# Refining a Minibinder Against a Flavodoxin

The target is a flavodoxin from Acidimicrobiaceae, and the binder is an 85-residue minibinder. All structures and binding effects here are computed, not measured.

Target sequence: MLVVHHSRAGHTEILVEAAVGAARAAVEDSDLPVEALSAFEAGPDEVLRASGVLLATPARFGYMSGALKDFFERIYHPCLERTQGLPYALLVKGDTDTSGAVASVERIATGLAWRRVLPALEVVGEIRPEDLEAAAELGGSLAAGLDTGVF

Starting binder sequence: DYRIREFLSKPNLEILQFIFKFYFEFLKAISKLKSSGDSDDKALAEKLLIIFKRVLKAFEDSGDDYERVERALRKLIRKMERKLQ

The two are predicted to dock like this:
């Protein structure tokens, strides 16, 4: 399981930490690795080795972060015909509206033939305790689903 | 059987999300048990295991094709049993 994330202000970071922590707990006794990398560090090799991907981005100008866009631009052609059906989940944090960021990711993921296996988590405004719980459930559920073979 | 049949009519994703949510409650109970040794945490973990076994049995008895859900439940039950040893 690969986690690709970027946060300039650290707001998305606490959600990612909750998701990664829950993912690692869910597969502690398994051979399923959980790798968390910055969108600037993750490349085609990490995607090609992954059984599934958690994408995390802030909403920026109705779109994904520049970092996540850069990740997609670097991995798109190397992975295009080698990752059909790759399970993914999406976490988006924004101040007022996250729908454009979700749509921007889904367009590229559809082009890659990746498969969204869980509802996108959209956190709007201040991060609340229930948002951390939802992030943990997202990360844990993706990891458990990959480990059990249901995704 | 009739209540189990209604549950089985839900989308597979909703069913899986509930299963994983209860598995996470089991993992929380195990973590607390390791740190404190509280008998209440052990009793909760054992109850959750029994519930998972009953849910698996209900899916097996339904006669419908829930093979992926059943496979997930069997793997989770084995992990739960190991953690309770």
């Amino acid at each position: 399981m690969l986690v690709v994330h970027h946060s300039r202000a650290g707001h998305t970071e606490i959600l990612v930490e909750a998701a990664v922590g829950a993912a690692r707990a869910a597969v502690e006794d398994s051979d399923l690795p959980v790798e968390a990398l910055s969108a600037f560090e993750a490349g085609p090799d990490e995607v090609l080795r992954a059984s599934g991907v958690l994408l995390a981005t802030p909403a920026r100008f109705g779109y994904m972060s520049g970092a996540l866009k850069d990740f997609f631009e670097r991995i798109y052609h190397p992975c295009l015909e080698r990752t059909q059906g790759l399970p993914y989940a999406l976490l988006v944090k924004g101040d007022t509206d996250t729908s454009g960021a979700v749509a921007s990711v889904e367009r590229i993921a559809t082009g890659l033939a990746w498969r969204r296996v869980l509802p996108a988590l959209e956190v709007v405004g201040e991060i609340r305790p229930e948002d951390l719980e939802a992030a943990a459930e997202l990360g844990g559920s993706l990891a458990a689903g990959l480990d059990t073979g249901v995704f | 059987d009739y209540r189990i049949r209604e549950f089985l009519s839900k989308p597979n994703l909703e069913i899986l999300q509930f299963i994983f949510k209860f598995y996470f409650e089991f993992l929380k109970a195990i973590s607390k048990l390791k740190s404190s040794g509280d008998s209440d945490d052990k009793a909760l973990a054992e109850k959750l295991l029994i519930i998972f076994k009953r849910v698996l049995k209900a899916f097996e008895d339904s006669g419908d094709d829930y093979e992926r859900v059943e496979r997930a439940l069997r793997k989770l039950i084995r992990k739960m049993e190991r953690k309770l040893q």

The site centers on one target helix, with small residues G140, S141, A144 and G145 leading to D147 and T148, followed by the chain's end, G149, V150 and F151. Around it lie acidic D29, basic R115 and a loop running from R82 to L86. The binder brings helix 1, whose F20 and F24 face the small residues, and helix 3, whose K75 and K79 reach D147. Each step below tests mutations on the best design so far, the template. Try guessing each outcome before reading on.

## Step 1: F20L/Y23W

Both mutations sit on the binder's helix 1. F20 lies against the target's S141, A144, G145 and F151, while Y23 only grazes A26. Leucine removes a ring at 20, and tryptophan enlarges one at 23.

The predicted binding outcome for F20L/Y23W, with the template as the point of comparison, is a loss, and a large one. The model finds no reliable placement for either new side chain, so the contacts can't explain why. The template stays.

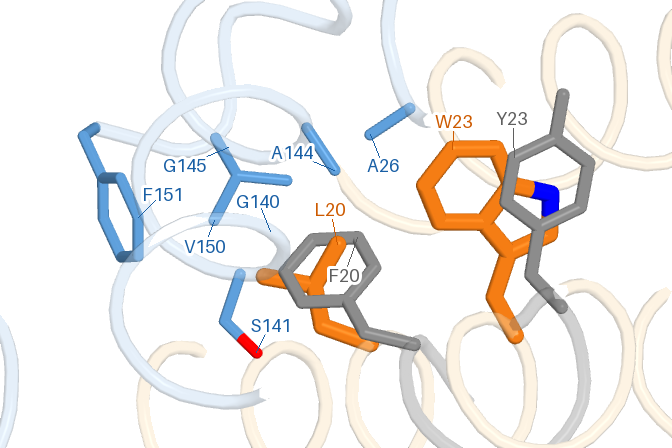
F20L and Y23W near the target's S141, A144, G145 and F151, with old side chains in gray, new ones in orange and target residues in blue. The close-ups each come from a single predicted structure, whose polar contacts are dashed; the text follows the consensus of the predictions, so the two can differ.

## Step 2: F20L/F22K

F20L appears again, now with F22K. F22 has no lasting contact with the target, so its mutation puts a charge on a residue outside the interface.

If I had to sum up the predicted binding of F20L/F22K in a word, it'd be worse, and by a wide margin. L20 still touches A144, G145 and F151 but not S141. Leucine's smaller, non-aromatic side chain may fill this surface less well, though F22K could contribute. The template is unchanged.

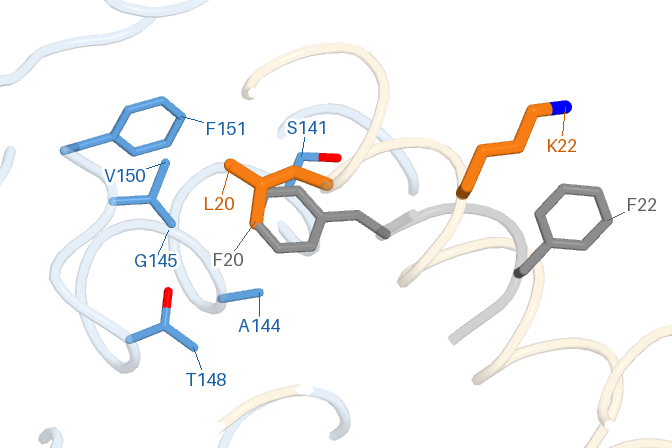
F20L and F22K beside the target's S141, A144, G145 and F151.

## Step 3: L13N/F24L

L13 brushes the target's V117, L118 and P119. F24, farther along helix 1, rests on G140 and S141. One mutation introduces polarity, and the other trades a ring for a smaller greasy side chain.

Entry for L13N/F24L: relative to the template, predicted binding persists about unchanged. N13 has no steady contact, while L24 shifts to E137 and G140, and the binder's K21 now reaches E137. Perhaps leucine stays hydrophobic enough for this spot. With no gain, the template is kept.

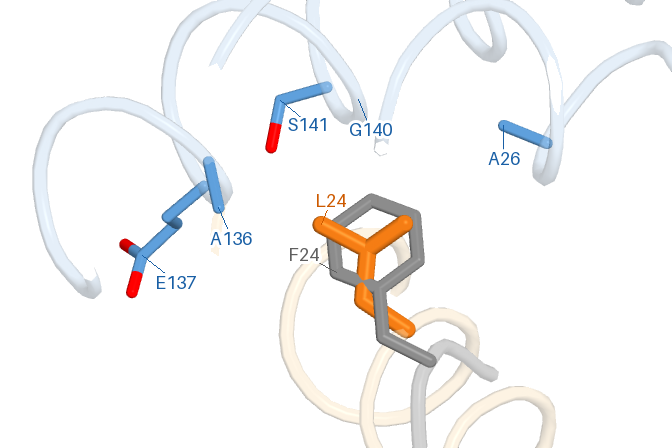
F24L near the target's E137, G140 and S141.

## Step 4: R71L/A72V

These neighbors sit on the binder's helix 3. R71 skims the target's T148 and G149, and the small A72 lies against T148. Both replacements are hydrophobic, and valine is bulkier than alanine.

Carrying R71L/A72V, the binder forms a predicted interaction with the target that is much weaker than the template's. L71 has no steady contact, and V72 moves from T148 to V150. K79 swaps its hydrogen bond with S30 for a salt bridge with D29. Valine's extra bulk may fit poorly, but the pair can't be separated. The template stands.

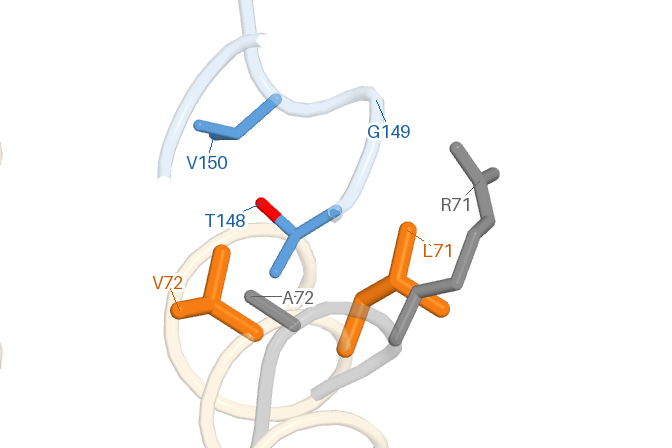
R71L and A72V beside the target's T148, G149 and V150.

## Step 5: L13F/F20W

On helix 1, L13 brushes the target's V117, L118 and P119, and F20 covers S141, A144, G145 and F151. Both mutations add aromatic bulk.

In the modelled complex with the target, the L13F/F20W variant binds far less favorably than the template. Neither new side chain has a dependable position. Tryptophan may be too large for the space F20 occupies, but L13F remains a possible contributor. The template doesn't change.

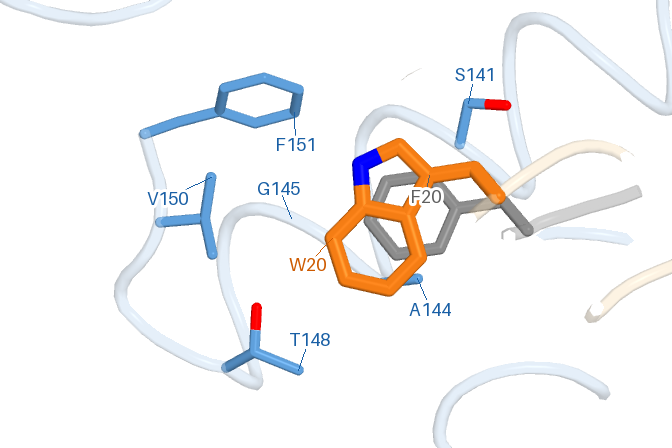
F20W near the target's S141, A144, G145 and F151.

## Step 6: F20L/K75I

F20 keeps its contacts with S141, A144, G145 and F151 in the template. On helix 3, K75 forms a salt bridge with the target's D147, hydrogen-bonds to its backbone and touches T148. Isoleucine gives up that charge.

Judged against the template, the F20L/K75I variant's predicted hold on the target is far looser. The pose shifts: L20 touches A144, G145, V150 and F151, and I75 keeps only T148. Losing the ring at 20 or the charge at 75 could matter, and this pair can't say which. The template remains.

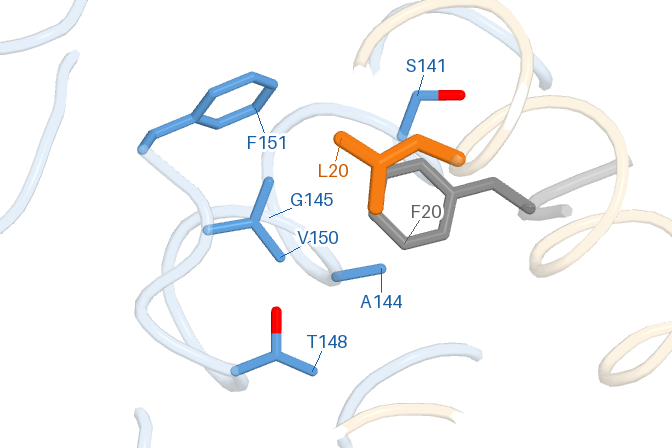
F20L near the target's A144, G145, V150 and F151.

## Step 7: N12Q/K75I

K75I returns without a change at F20. Its partner, N12Q, lengthens a helix 1 side chain that has no steady target contact.

The predicted binding outcome for N12Q/K75I, with the template as the point of comparison, is a gain. I75 rests on T148, Q12 still touches nothing steadily, and K79 adds a salt bridge with D29. A hydrophobic side chain may suit T148 better than a lysine, while K79 still supplies positive charge near D147. N12Q's share is unknown. This design becomes the template.

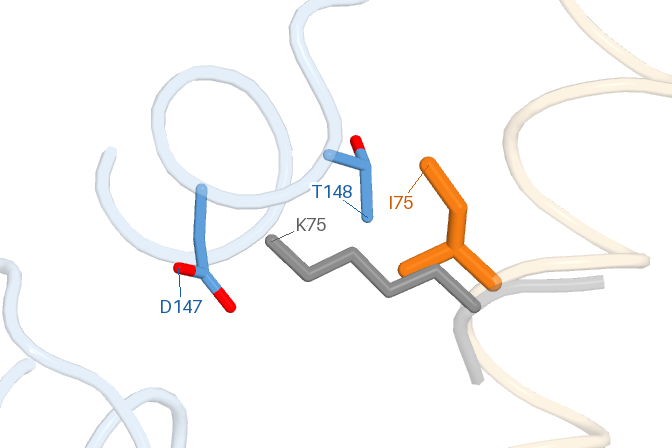
K75I beside the target's D147 and T148.

## Step 8: F20L/R71L

In the new template, F20 touches S141, A144 and G145, and R71 still skims T148 and G149. Both positions become leucine.

If I had to sum up the predicted binding of F20L/R71L in a word, it'd be worse, again by a wide margin. The pose shifts, placing L20 against G145, V150 and F151 and leaving L71 without steady contact. K79 loses its salt bridge with D29. The smaller, ringless side chain at 20 is one plausible cause. The template holds.

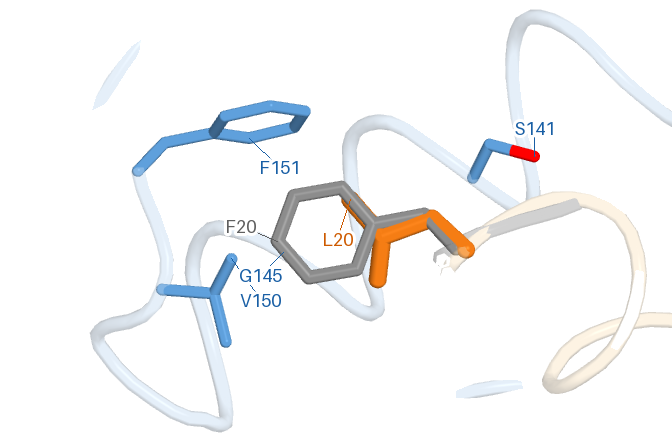
F20L near the target's S141, G145, V150 and F151, with the old binder laid onto the new pose.

## Step 9: Y2S/F20Y

Y2 lies in the binder's opening loop, without steady target contact. F20 still faces S141, A144 and G145. Tyrosine keeps the ring at 20 but adds a hydroxyl.

Entry for Y2S/F20Y: relative to the template, predicted binding deteriorates sharply. Neither replacement can be placed with confidence. The added polarity may be unwelcome at 20, but Y2S changes too. The template stays put.

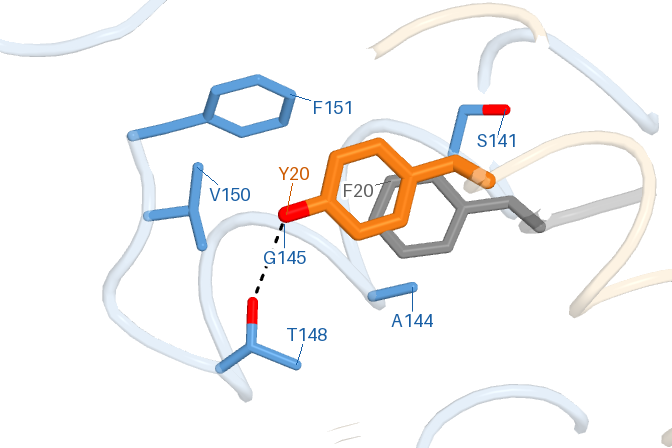
F20Y near the target's S141, A144 and G145.

## Step 10: Y2F/F20E

Y2 again starts without steady contact, and phenylalanine would only remove its hydroxyl. At 20, the ring against S141, A144 and G145 gives way to a negative charge.

Carrying Y2F/F20E, the binder forms a predicted interaction with the target that is much weaker than the template's. The modelled positions of both new residues are unreliable. A charge is a poor match for a largely nonpolar contact, which is a likely reason. The template is retained.

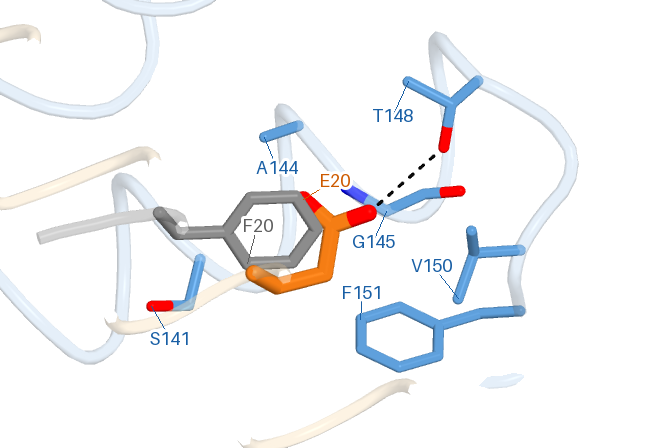
F20E near the target's S141, A144 and G145.

## Step 11: F7R/L76R

F7, in the opening loop, touches the target's R115. L76, on helix 3, sits on T148. Both become arginine.

In the modelled complex with the target, the F7R/L76R variant binds less favorably than the template. R76 gains a salt bridge with D147 and a hydrogen bond to T148, and Y2 reaches S51, T83 and Q84. Yet the pose shifts, F24 leaves G140 and K83 loses D29. R7 still meets R115, where like charges may repel. The template continues.

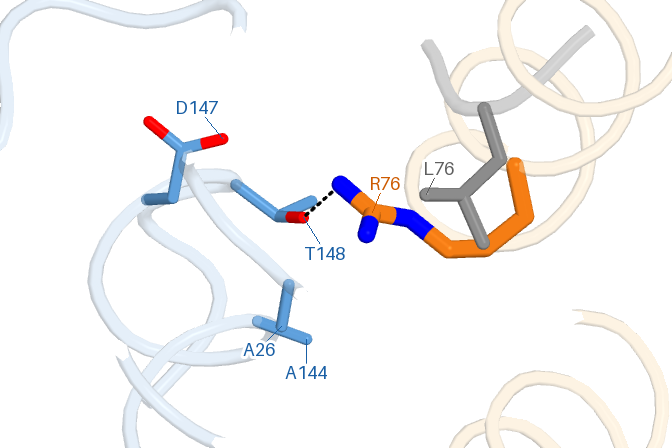
L76R near the target's D147 and T148.

## Step 12: L8M/F20L

L8, in the loop, grazes the target's V150 and F151. F20 covers S141, A144 and G145. Both mutations exchange one hydrophobic side chain for another.

Judged against the template, the L8M/F20L variant's predicted hold on the target is far looser. M8 has no steady contact, while L20 touches A144, G145, V150 and F151 in a shifted pose. Even with new contacts from Q17, K21 and Y23, the result is poor, so contacts alone don't explain it. The template stays.

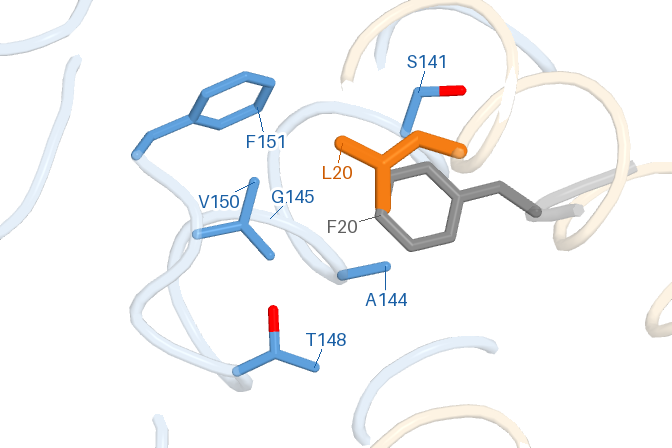
F20L near the target's A144, G145, V150 and F151.

## Step 13: L16R/K79E

L16, on helix 1, packs against V150. K79, on helix 3, forms salt bridges with D29 and D147. One mutation adds positive charge, and the other reverses it.

The predicted binding outcome for L16R/K79E, with the template as the point of comparison, is a loss. R16 hydrogen-bonds to the backbone of V117 and touches F151, but lies close to the like-charged R115. E79 only skims T148. Charge mismatch is a reasonable explanation at both positions, though their shares are unknown. The template remains.

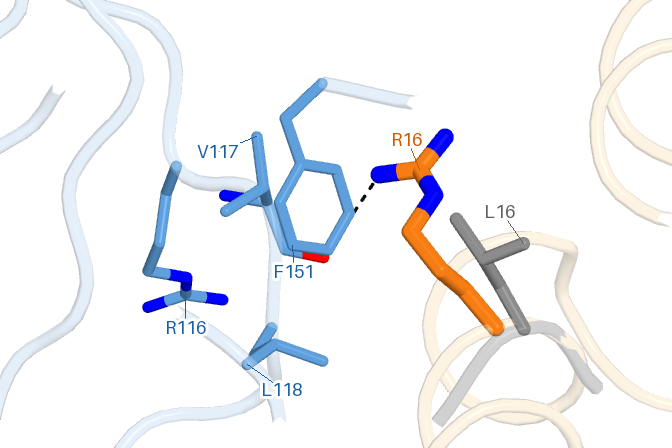
L16R near the target's V117, L118 and F151, with the old binder laid onto the new pose.

## Step 14: F7Y/R68K

F7 touches R115, and R68, on helix 3, grazes V150. Tyrosine adds a hydroxyl to the ring, while lysine preserves the positive charge.

If I had to sum up the predicted binding of F7Y/R68K in a word, it'd be better. Y7 keeps R115, K68 still grazes V150, and Y2 now reaches S51, T83 and Q84. Tyrosine's polarity may suit the neighborhood of an arginine, but neither mutation is isolated. This variant becomes the template.

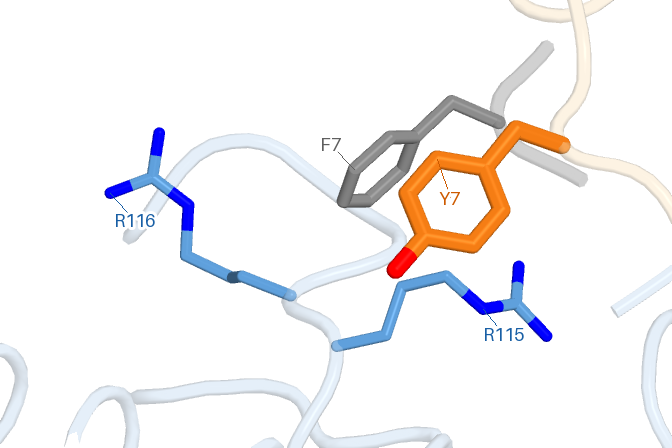
F7Y beside the target's R115 and R116.

## Step 15: R5L/F20S

R5, in the loop, touches G149 and F151 and hydrogen-bonds to their backbone. F20 faces S141, A144 and G145. Leucine can't make R5's hydrogen bonds, and serine is small and polar.

Entry for R5L/F20S: relative to the template, predicted binding deteriorates badly. Neither new side chain is placed reliably. Lost hydrogen bonding at 5 and lost hydrophobic bulk at 20 are both plausible causes. The template is unchanged.

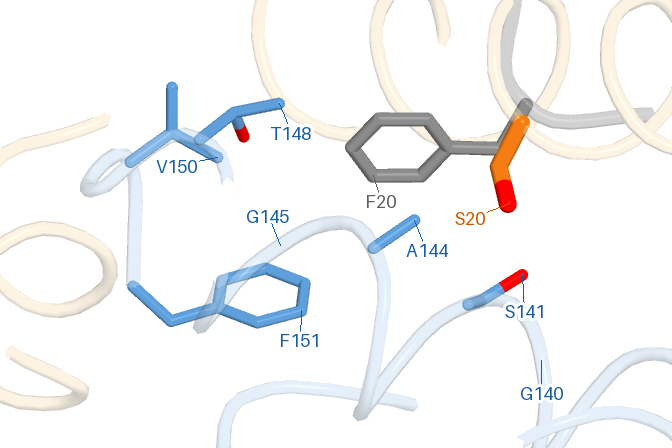
F20S near the target's S141, A144 and G145, with the variant laid onto the earlier pose.

## Step 16: R3K/F20L

R3 skims the target's R82 and Q84, and lysine keeps its charge. F20L again replaces the ring against S141, A144 and G145.

Carrying R3K/F20L, the binder forms a predicted interaction with the target that is much weaker than the template's. K3 grazes only Q84, and L20 touches A144, G145 and F151. The pose shifts, costing Y2 its contacts with Q84, G85 and L86. Leucine's smaller size may again be the problem. The template stands.

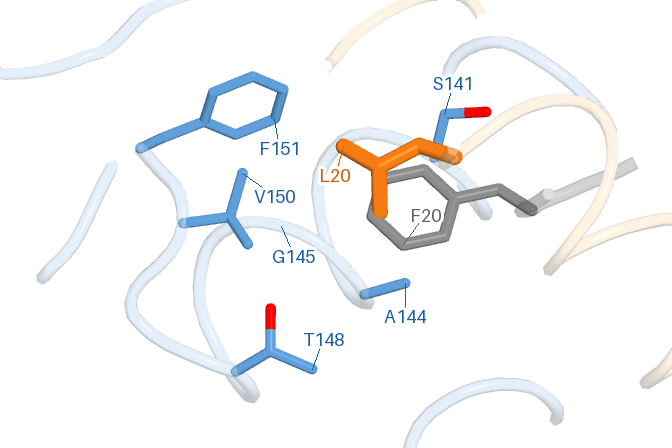
F20L near the target's A144, G145 and F151.

## Step 17: R3Y/L8Y

R3 skims R82 and Q84, while L8 packs against F151. Both become tyrosine.

In the modelled complex with the target, the R3Y/L8Y variant binds less favorably than the template. Y8 keeps F151 and adds a hydrogen bond to the backbone of V150, but Y3 has no steady contact and Y2 loses S51, T83 and Q84. The added bulk may disturb the loop. The template is kept.

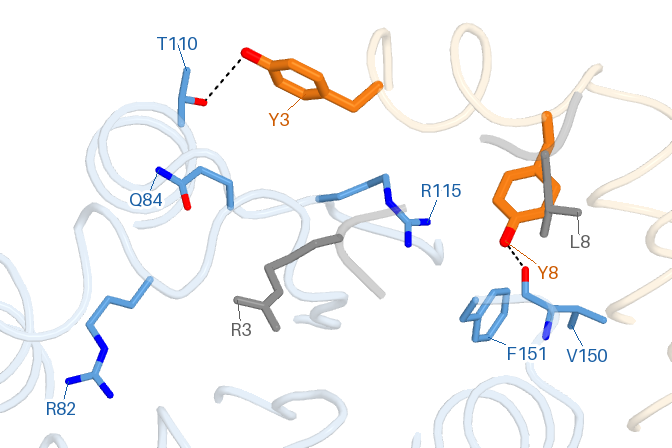
R3Y and L8Y near the target's R82, Q84, V150 and F151.

## Step 18: F20M/R71N

F20 faces S141, A144 and G145, and R71 grazes T148 and G149. Methionine is flexible and hydrophobic but has no ring, while asparagine removes a charge.

Judged against the template, the F20M/R71N variant's predicted hold on the target is far looser. M20 touches A144, G145, V150 and F151, but the pose shifts: Y7 leaves R115, and R5 loses its hydrogen bond to G149 and nears R115's like charge. The missing ring may contribute. The template goes unreplaced.

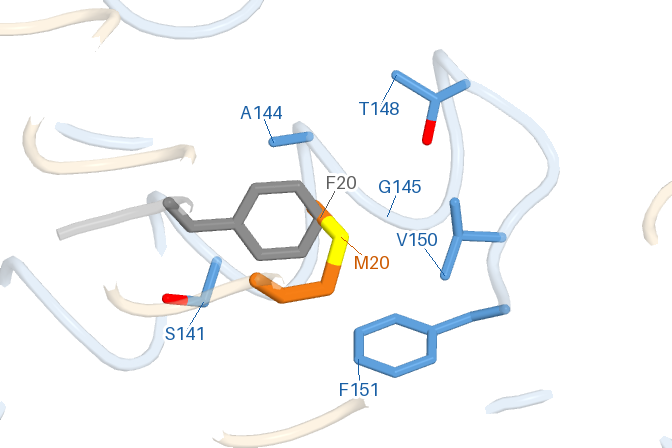
F20M near the target's A144, G145, V150 and F151.

## The final design

The best design is the one from step 14, carrying F7Y, N12Q, R68K and K75I. Its predicted binding is far better than the starting design's.

Final binder sequence: DYRIREYLSKPQLEILQFIFKFYFEFLKAISKLKSSGDSDDKALAEKLLIIFKRVLKAFEDSGDDYEKVERALRILIRKMERKLQ

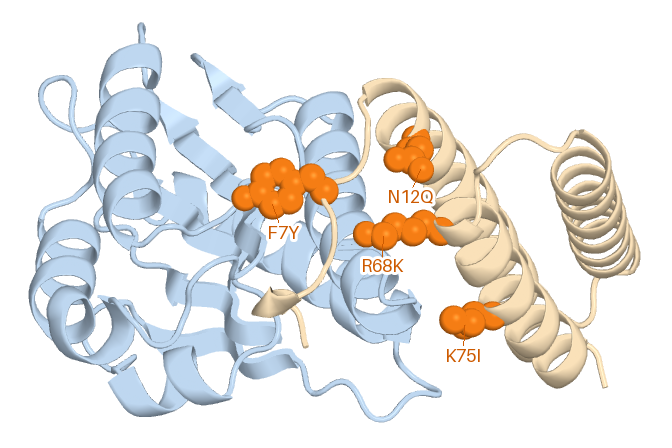
The whole final complex, with the target in pale blue, the binder in pale orange and the side chains changed from the start as orange spheres.

## What this target wants from a binder

The predictions favor phenylalanine at 20, against S141, A144 and G145. Leucine, methionine, tryptophan, tyrosine, serine and glutamate all coincide with large losses there. Each came with a second mutation, so the pattern is strong but not isolated. Keeping contacts, or even a ring, isn't enough. Nearby, position 24 seems more forgiving: leucine appears in a neutral pair.

On helix 3, the predictions favor isoleucine at 75 and leucine at 76 against T148, with lysine at 79 facing D29 and D147. Small alanine at 72 looks safer than valine. On helix 1, L16 is best kept hydrophobic near V150. Evidence against arginine at 16 or 76, or glutamate at 79, comes from paired mutations.

In the loop, tyrosine at 7 suits R115 in the best design, while arginine there belongs to a losing pair. Keeping R5 for the backbone of G149 and F151, L8 for F151 and Y2 for the S51 to P87 surroundings is the cautious choice. Above all, avoid like charges near R115, and don't judge a mutation by its new contacts alone.